# Fitting a nanobody to the surface of an acylphosphatase

A surface that mixes exposed aromatic rings, a charged side chain and bare backbone poses a problem for any partner, which must cover the nonpolar parts without leaving the polar ones short of hydrogen bonds. The acylphosphatase of Apilactobacillus presented such a site, with a tryptophan and an arginine on a helix, a glycine-rich loop, and a second loop bearing proline and phenylalanine. The binder was a nanobody of 123 residues. All structures and binding outcomes here were computed predictions, not experimental measurements.

Target sequence: MKQTVKFIIKGKVQGVGFRWSTKNWADKINVKGYVQNLSDGSVKIVANIKDVNSFINGIKSLNNPFINIINIDYTLLNYKEYKTFSIKI

Starting nanobody: QVQLVESGGGLVQAGGSLRLSCTASGRTISGFIVAWFRQAPGKERDRVSAISSSGGTTWYHDSVKGRFTISRDNAKNTVYLQMNSLKPEDTAVYYCAALKLLPDVGDGYELYWGQGTQVTVSS

Predicted structure:
Amino acid sequence: MKQTVKFIIKGKVQGVGFRWSTKNWADKINVKGYVQNLSDGSVKIVANIKDVNSFINGIKSLNNPFINIINIDYTLLNYKEYKTFSIKI
Amino acid sequence: QVQLVESGGGLVQAGGSLRLSCTASGRTISGFIVAWFRQAPGKERDRVSAISSSGGTTWYHDSVKGRFTISRDNAKNTVYLQMNSLKPEDTAVYYCAALKLLPDVGDGYELYWGQGTQVTVSS
Repeated sequence: MKQTVKFIIKGKVQGVGFRWSTKNWADKINVKGYVQNLSDGSVKIVANIKDVNSFINGIKSLNNPFINIINIDYTLLNYKEYKTFSIKI
Repeated sequence: QVQLVESGGGLVQAGGSLRLSCTASGRTISGFIVAWFRQAPGKERDRVSAISSSGGTTWYHDSVKGRFTISRDNAKNTVYLQMNSLKPEDTAVYYCAALKLLPDVGDGYELYWGQGTQVTVSS
């Protein structure tokens, strides 16, 4: 059913509105989890997902042309149910 | 409110040069990241170049590195794209866009687009 998935997103993804764009989109499609900037310049997303490829395609399709994604890696985590989608500082 | 107006487009032979300008009104462009995009008929809009709010950092798509130069003059509220050694594949409508991050939780932002200026490079 749903899994807890961690995504690591590399590219021009910090300082360009990526976390806000991700939260707005996740809220619209009722996906729970969080998005967080990492110190190496990448962005981490942890979310409760039914279809990983669909979620990846959605992230690549965010309507903000200043975002430039070069790479997305993902890993399955032990299940944890999130109640909201939040921006983690 | 910010309005962006591009100028400097036109028809030029391959090997030629053009200088595009993106002038802002309503508010100062200082504090905005500014980028040039282009869109050829039937293609998606591509990122061409970007310049940081301070002007200290620039970025170029690999296809234009060494030929195009982005710069800004905050006193004139203008960002420039100097395009040298133009090729037919540079033919497109060129748009400027400006993005300002807002000081709140997360990456809230303002985003403004210009109307575009046509660049046509003949062989």

Residues were numbered sequentially along each chain, without an antibody numbering scheme. Each variant was made from the running best, initially the starting nanobody, which the model could not place on the target with confidence.

## The CDR3 loop

The A98G variant was predicted to engage the target about as strongly as the running best did. The new glycine, at the base of the binder's CDR3 loop, only grazed target Phe66. Removing the methyl group brought no evident benefit, and the mutation was not kept.

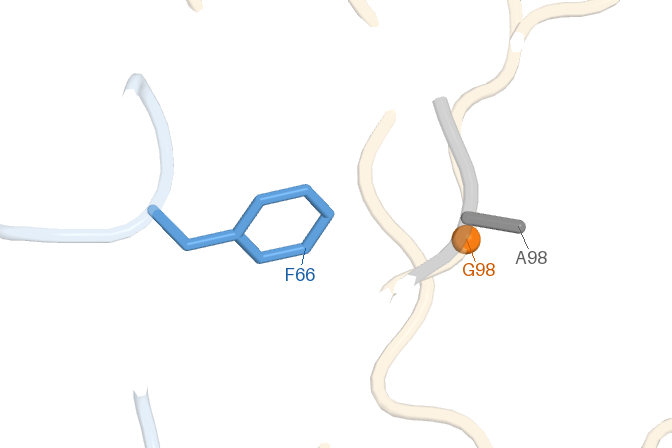
A98G beside target Phe66, with the old side chain in gray, the new residue in orange and the target in blue. These views use one predicted model apiece and draw its polar contacts as dashes; the discussion ignores those that don't recur across predictions.

Introducing L111E into the binder decreased its predicted affinity. A carboxylate replaced a hydrocarbon side chain late in CDR3, but neither version had a reliable pose, so no contact could explain the loss.

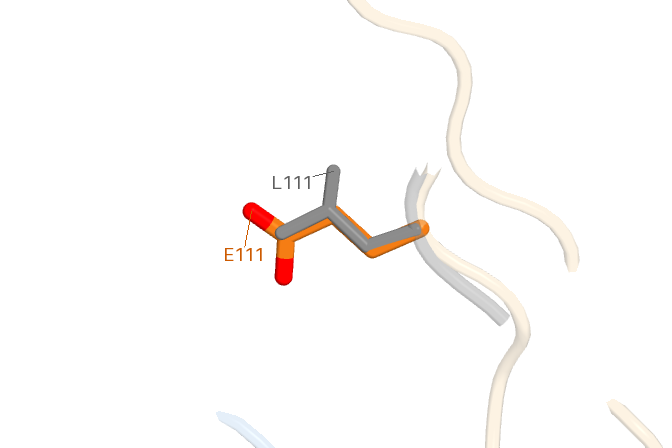
L111E, with the old binder laid onto the new pose and no target residue close enough to draw.

Per the model, D107M probably left recognition of the target intact. Exchanging this CDR3 aspartate for a flexible, nonpolar methionine left the binder's placement as uncertain as before.

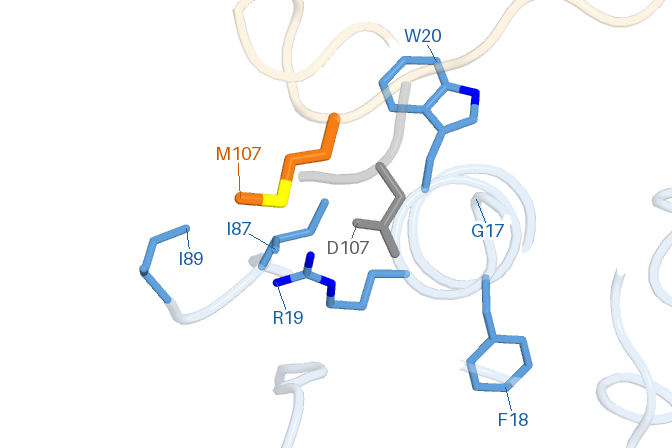
D107M with target residues including Arg19, Trp20, Ile87 and Ile89.

The next mutation was D107Y, and the predicted outcome for binding was essentially no change. The tyrosine could be located against target Arg19 and Ile89, but this packing brought no clear advantage, and the starting nanobody remained the running best.

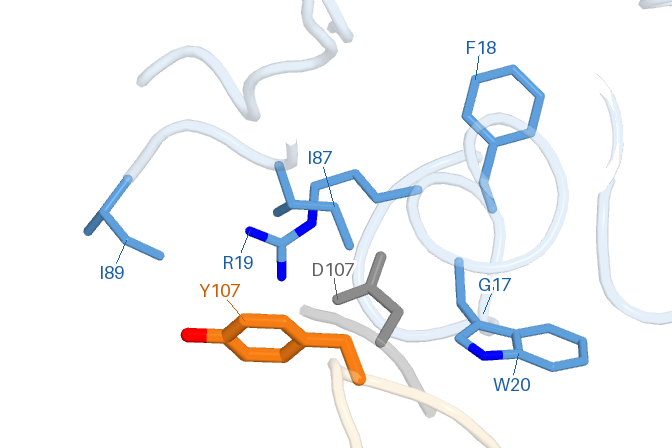
D107Y with target residues including Arg19, Trp20, Ile87 and Ile89.

Once D107V, Y109S and L111N were made, the binder was expected to grip more loosely than the running best. CDR3 lost a charge, an aromatic ring and a leucine together. With no dependable pose before or after, their effects could not be separated.

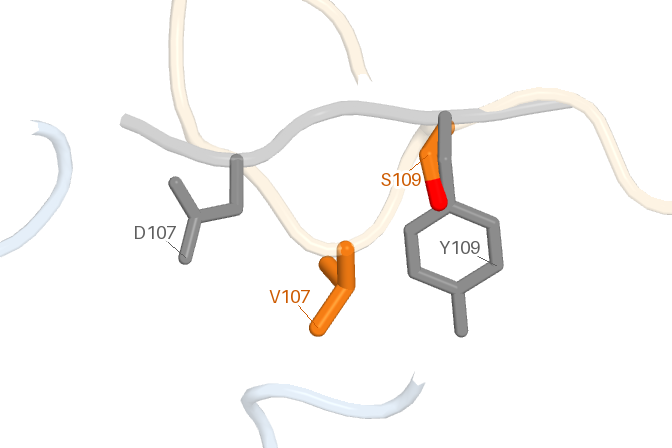
Y109S and D107V, with the old binder laid onto the new pose and no target residue close enough to draw.

For A98G, D104G and G108L together, the prediction in short was likely better binding. The binder now had a defined pose, in which Leu108 lay against target Trp20, Gly98 grazed target Phe66, and Gly104 made no lasting contact. Leucine offers an indole ring a nonpolar surface that glycine lacks, while removing Asp104 may have changed how the loop folded. A98G alone had been neutral, but the other two were not isolated, so no single mutation earned the credit. All three were carried forward.

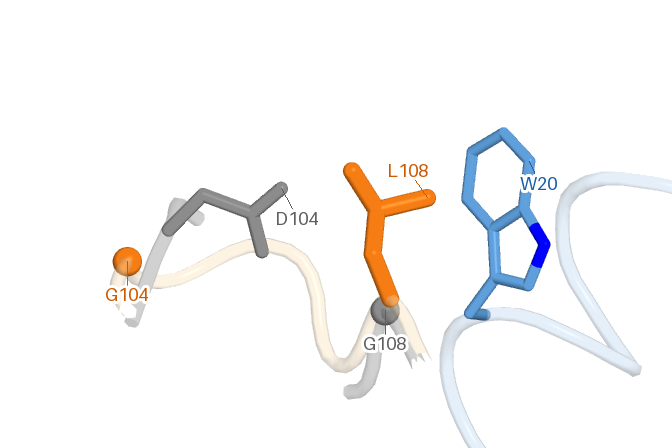
G108L and D104G with target Trp20.

## Contacts with the target's helix and neighboring loops

The variant carrying L108S, Y109R and L111Y was predicted to engage the target far less strongly than the new running best did. Beforehand, binder Leu108 had covered target Trp20, and binder Leu111 had rested on target Pro65 and Phe66. Between them, Tyr109 had packed against target Gly17, Trp20 and Asn64 while hydrogen bonding to Ser21 and Asn64. The variant could not be placed reliably, plausibly because several neighboring contacts were disturbed at once.

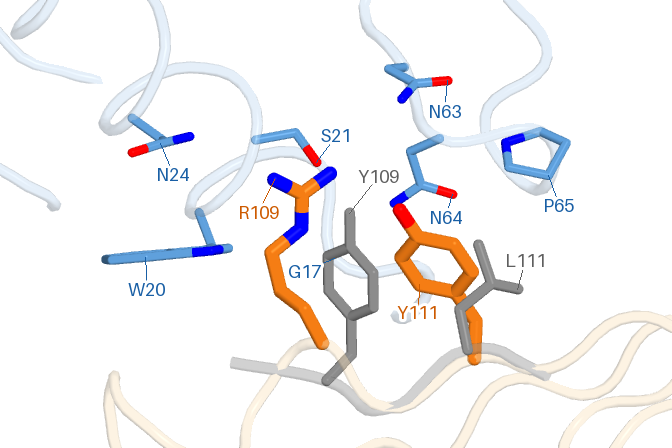
Y109R and L111Y laid onto the earlier design's pose, with target residues including Trp20, Ser21, Asn64 and Pro65.

Introducing A35I, W59V and G106I greatly decreased the predicted affinity and left the pose uncertain. Ala35 in CDR1 had sat against target Phe66, Trp59 in CDR2 had brushed target Asn68, and Gly106 in CDR3 had lightly touched target Trp20 and Ile87. Branched isoleucines may have crowded places suited to small residues, although the loss of the tryptophan could also have contributed.

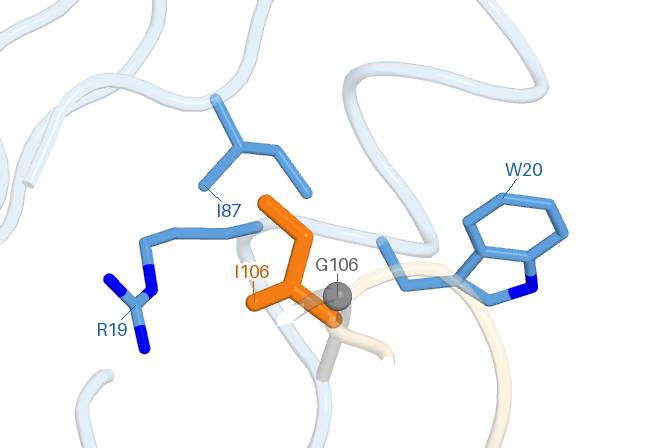
G106I laid onto the earlier design's pose, with target Arg19, Trp20 and Ile87.

According to the model, L101I probably left recognition unchanged. Leu101 in CDR3 had lain against target Gly15, and isoleucine kept that contact while also reaching Val16. The position appeared to accept either branching pattern, and leucine was retained.

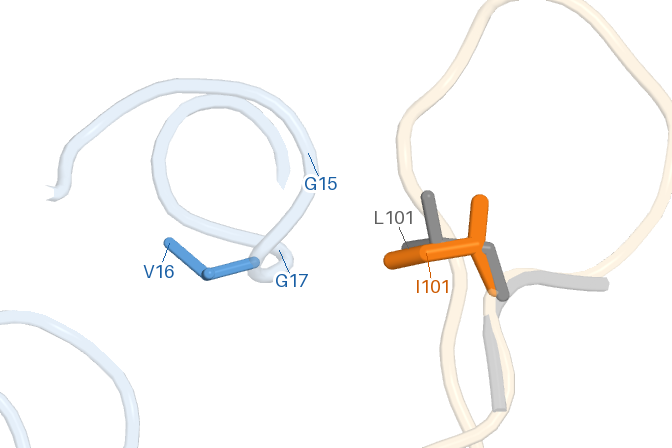
L101I with target Gly15, Val16 and Gly17.

With Y109K, the computed outcome for binding was a steep decline. Lysine can donate hydrogen bonds, but its flexible, charged chain is a poor substitute for the flat ring that had fitted among target Gly17, Trp20 and Asn64. No reliable pose remained.

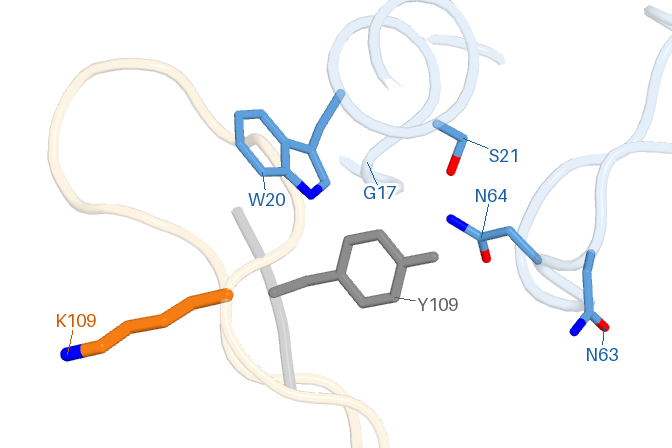
Y109K with target Gly17, Trp20, Ser21, Asn63 and Asn64.

Once Y109Q was made, the binder was expected to hold the target more loosely than the running best did. A neutral amide could in principle replace the hydrogen bonds to target Ser21 and Asn64, and the penalty was smaller than with lysine. The pose nevertheless became uncertain, suggesting that hydrogen bonding capacity alone was insufficient.

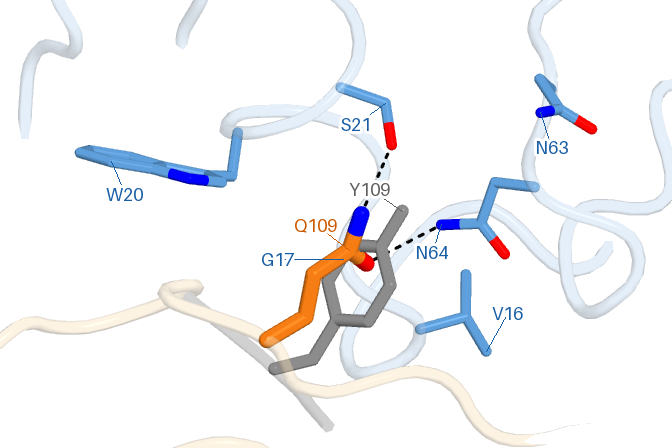
Y109Q with target residues including Gly17, Trp20, Ser21 and Asn64.

For I33T, L101K and Y109D, the model's verdict was likely much worse binding. Ile33 in CDR1 had contacted target Phe66, and binder Leu101 had contacted target Gly15. Both became more polar as the ring of Tyr109 gave way to a short carboxylate, and the binder lost its defined placement. Losing the tyrosine might have sufficed, so the result said little about the other two positions.

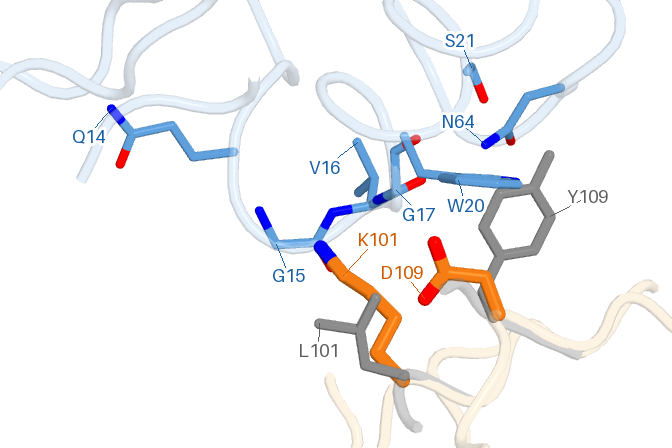
Y109D and L101K laid onto the earlier design's pose, with target residues including Gly15, Trp20, Ser21 and Asn64.

The L101E variant was predicted to engage the target less strongly than the running best did. Glutamate gave up the leucine's contact with target Gly15 and found no steady partner, consistent with a carboxylate's preference for water. The pose also shifted. Binder Asp107 lost its packing against target Gly17 and Arg19 and its hydrogen bond to the Arg19 backbone, bonding to that arginine through its own backbone instead. Binder Leu108 gained contacts with target Arg19 and Ile87, which evidently did not compensate.

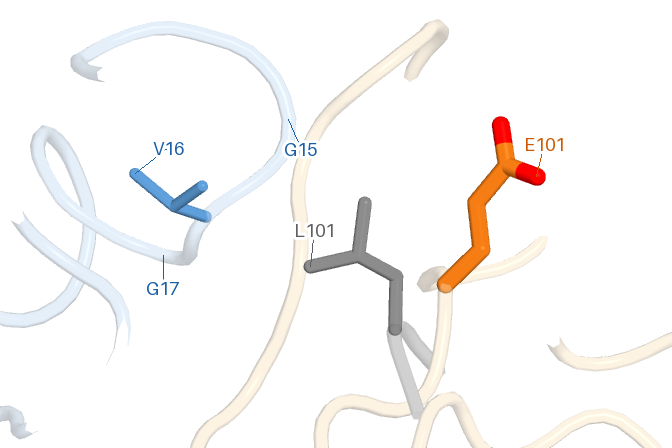
L101E with target Gly15, Val16 and Gly17.

Introducing P103D lowered the modelled affinity and left no trustworthy pose. Pro103 in CDR3 had made no persistent contact with the target, so contacts did not explain the result. Its ring may have helped shape the loop, or the added charge may have been unfavorable.

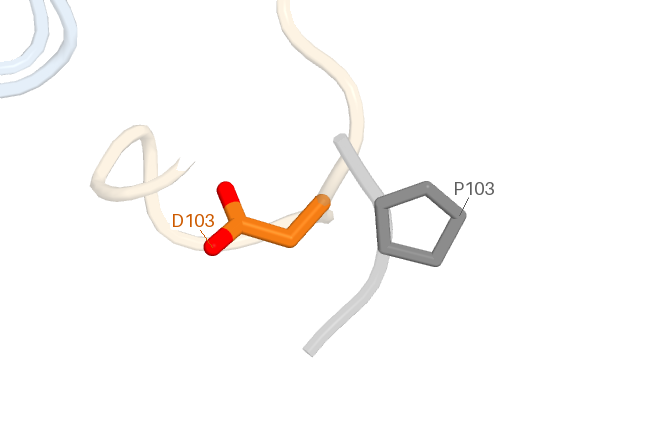
P103D, with no target residue close enough to draw.

Per the model, L111F probably impaired recognition. Binder Leu111 had fitted against target Pro65 and Phe66, whereas the phenylalanine variant could not be positioned with confidence. Since glutamate had also done poorly here in the starting nanobody, the position seemed to favor leucine's size and shape as well as its nonpolar character.

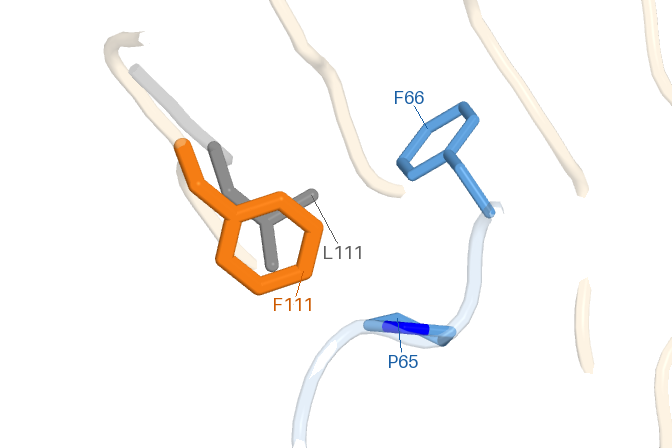
L111F with target Pro65 and Phe66.

The mutations W59G, G98Q and L99F came together, and the predicted outcome was a large decline in binding. Binder Leu99 had packed against target Val16 and Phe66, with its neighbor Gly98 just reaching Phe66. Enlarging both may have overfilled the base of CDR3, but the light contact of binder Trp59 with target Asn68 was removed too, and no dependable pose remained to distinguish the causes.

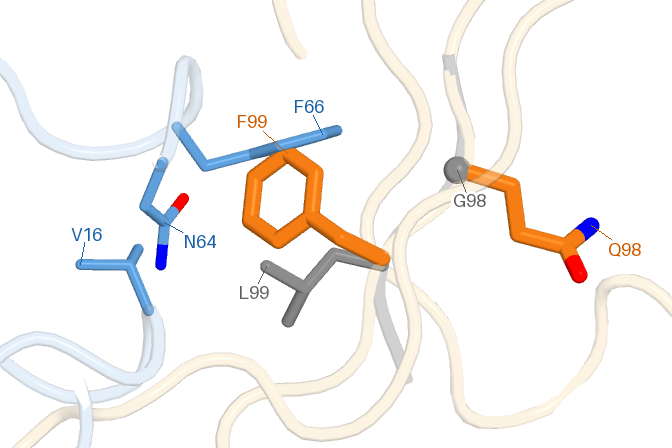
L99F and G98Q laid onto the earlier design's pose, with target Val16, Asn64 and Phe66.

Once Y109L was made, the binder was expected to grip far more loosely than the running best. Leucine preserved nonpolar bulk but offered neither a flat ring nor a hydroxyl for target Ser21 and Asn64, and the placement became uncertain. Taken with the lysine and glutamine variants, this suggested that tyrosine suited the site by combining packing and hydrogen bonding in one side chain.

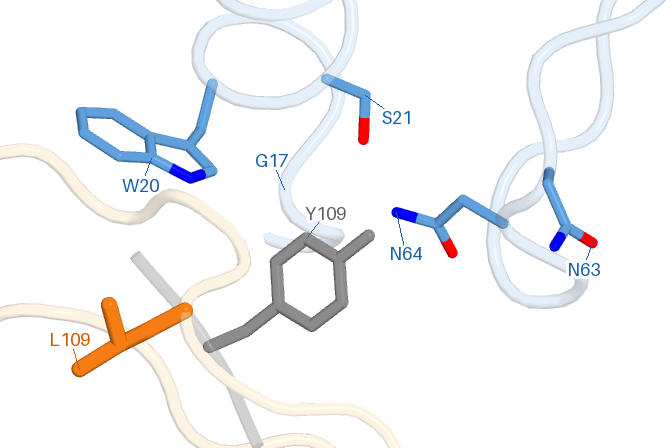
Y109L with target Gly17, Trp20, Ser21, Asn63 and Asn64.

For L108P, the prediction in brief was likely much better binding. Proline lay against target Trp20 as leucine had, and the contacts changed around it. Binder Gly106 gained a backbone-to-backbone hydrogen bond with Trp20, and binder Val105 met target Ile87. Meanwhile binder Leu101 left target Gly15, and binder Asp107 lost its contact with target Gly17 and its hydrogen bond to the Arg19 backbone. Proline restricts backbone rotation, so it may have held CDR3 in a shape suited to the helix while still presenting a nonpolar ring to the indole. This variant became the running best.

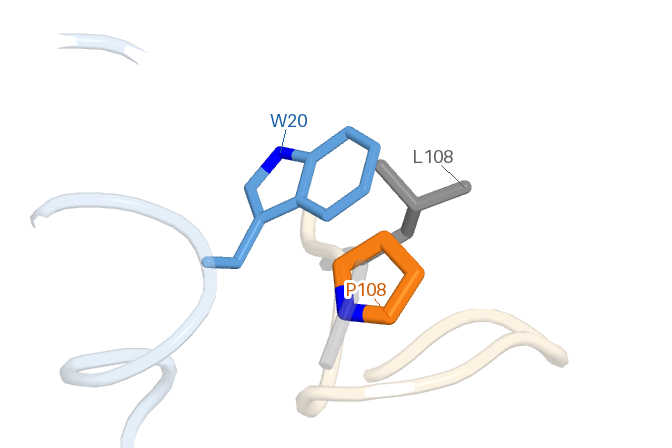
L108P with target Trp20.

## CDR1 and the glycine-rich loop

The I33Q variant was predicted to engage the target more strongly than the running best did. Like isoleucine, Gln33 packed against target Phe66, but it also formed a hydrogen bond to the backbone of target Gly15. Its methylene groups plausibly preserved the nonpolar contact while its amide reached backbone left accessible by glycine. Binder Leu101 regained its contact with Gly15, and binder Leu99 lost its contact with target Val16. The mutation was kept.

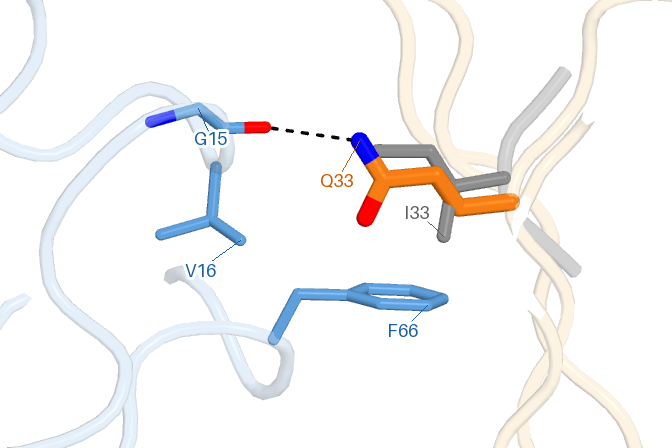
I33Q with target Gly15, Val16 and Phe66.

## The whole interface

This last variant was the best overall, differing from the start by I33Q, A98G, D104G and G108P. It had a confidently modelled interface and was predicted to bind far better than the starting nanobody.

Final nanobody: QVQLVESGGGLVQAGGSLRLSCTASGRTISGFQVAWFRQAPGKERDRVSAISSSGGTTWYHDSVKGRFTISRDNAKNTVYLQMNSLKPEDTAVYYCAGLKLLPGVGDPYELYWGQGTQVTVSS

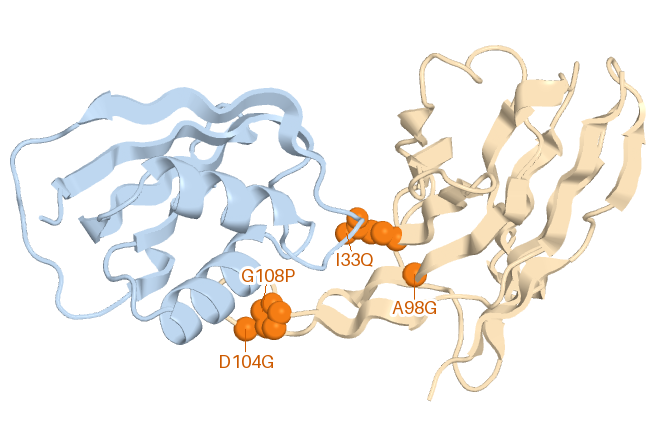
The final complex, with the target in pale blue, the binder in pale orange and side chains that differ from the start as orange spheres.

At the target's helix, the predictions favored tyrosine at binder position 109, packing against target Gly17, Trp20 and Asn64 and hydrogen bonding to Ser21 and Asn64. They favored proline at 108 against Trp20, accompanied by a backbone hydrogen bond from binder Gly106. Binder Val105 covered target Ile87, and binder Asp107 formed a salt bridge with target Arg19, although neither was varied in this pose.

Around the target's loops, the favored surface was mostly nonpolar. Binder Ala35, Ala97, Leu99 and Leu111 surrounded target Phe66, while Leu111 and the framework residues Phe37 and Trp113 met target Pro65. Near target Gly15, the predictions favored glutamine at binder position 33 and accepted leucine or isoleucine at 101.

They disfavored every tested replacement of binder Tyr109, acidic residues at 101, 103 and 111, and phenylalanine at 111. Added bulk at 35, 98, 99 and 106 was also suspect, though only from combined mutations. Overall, the predictions favored closely fitted nonpolar groups over the target's exposed rings, with polar groups placed where they could add hydrogen bonds without giving up that packing.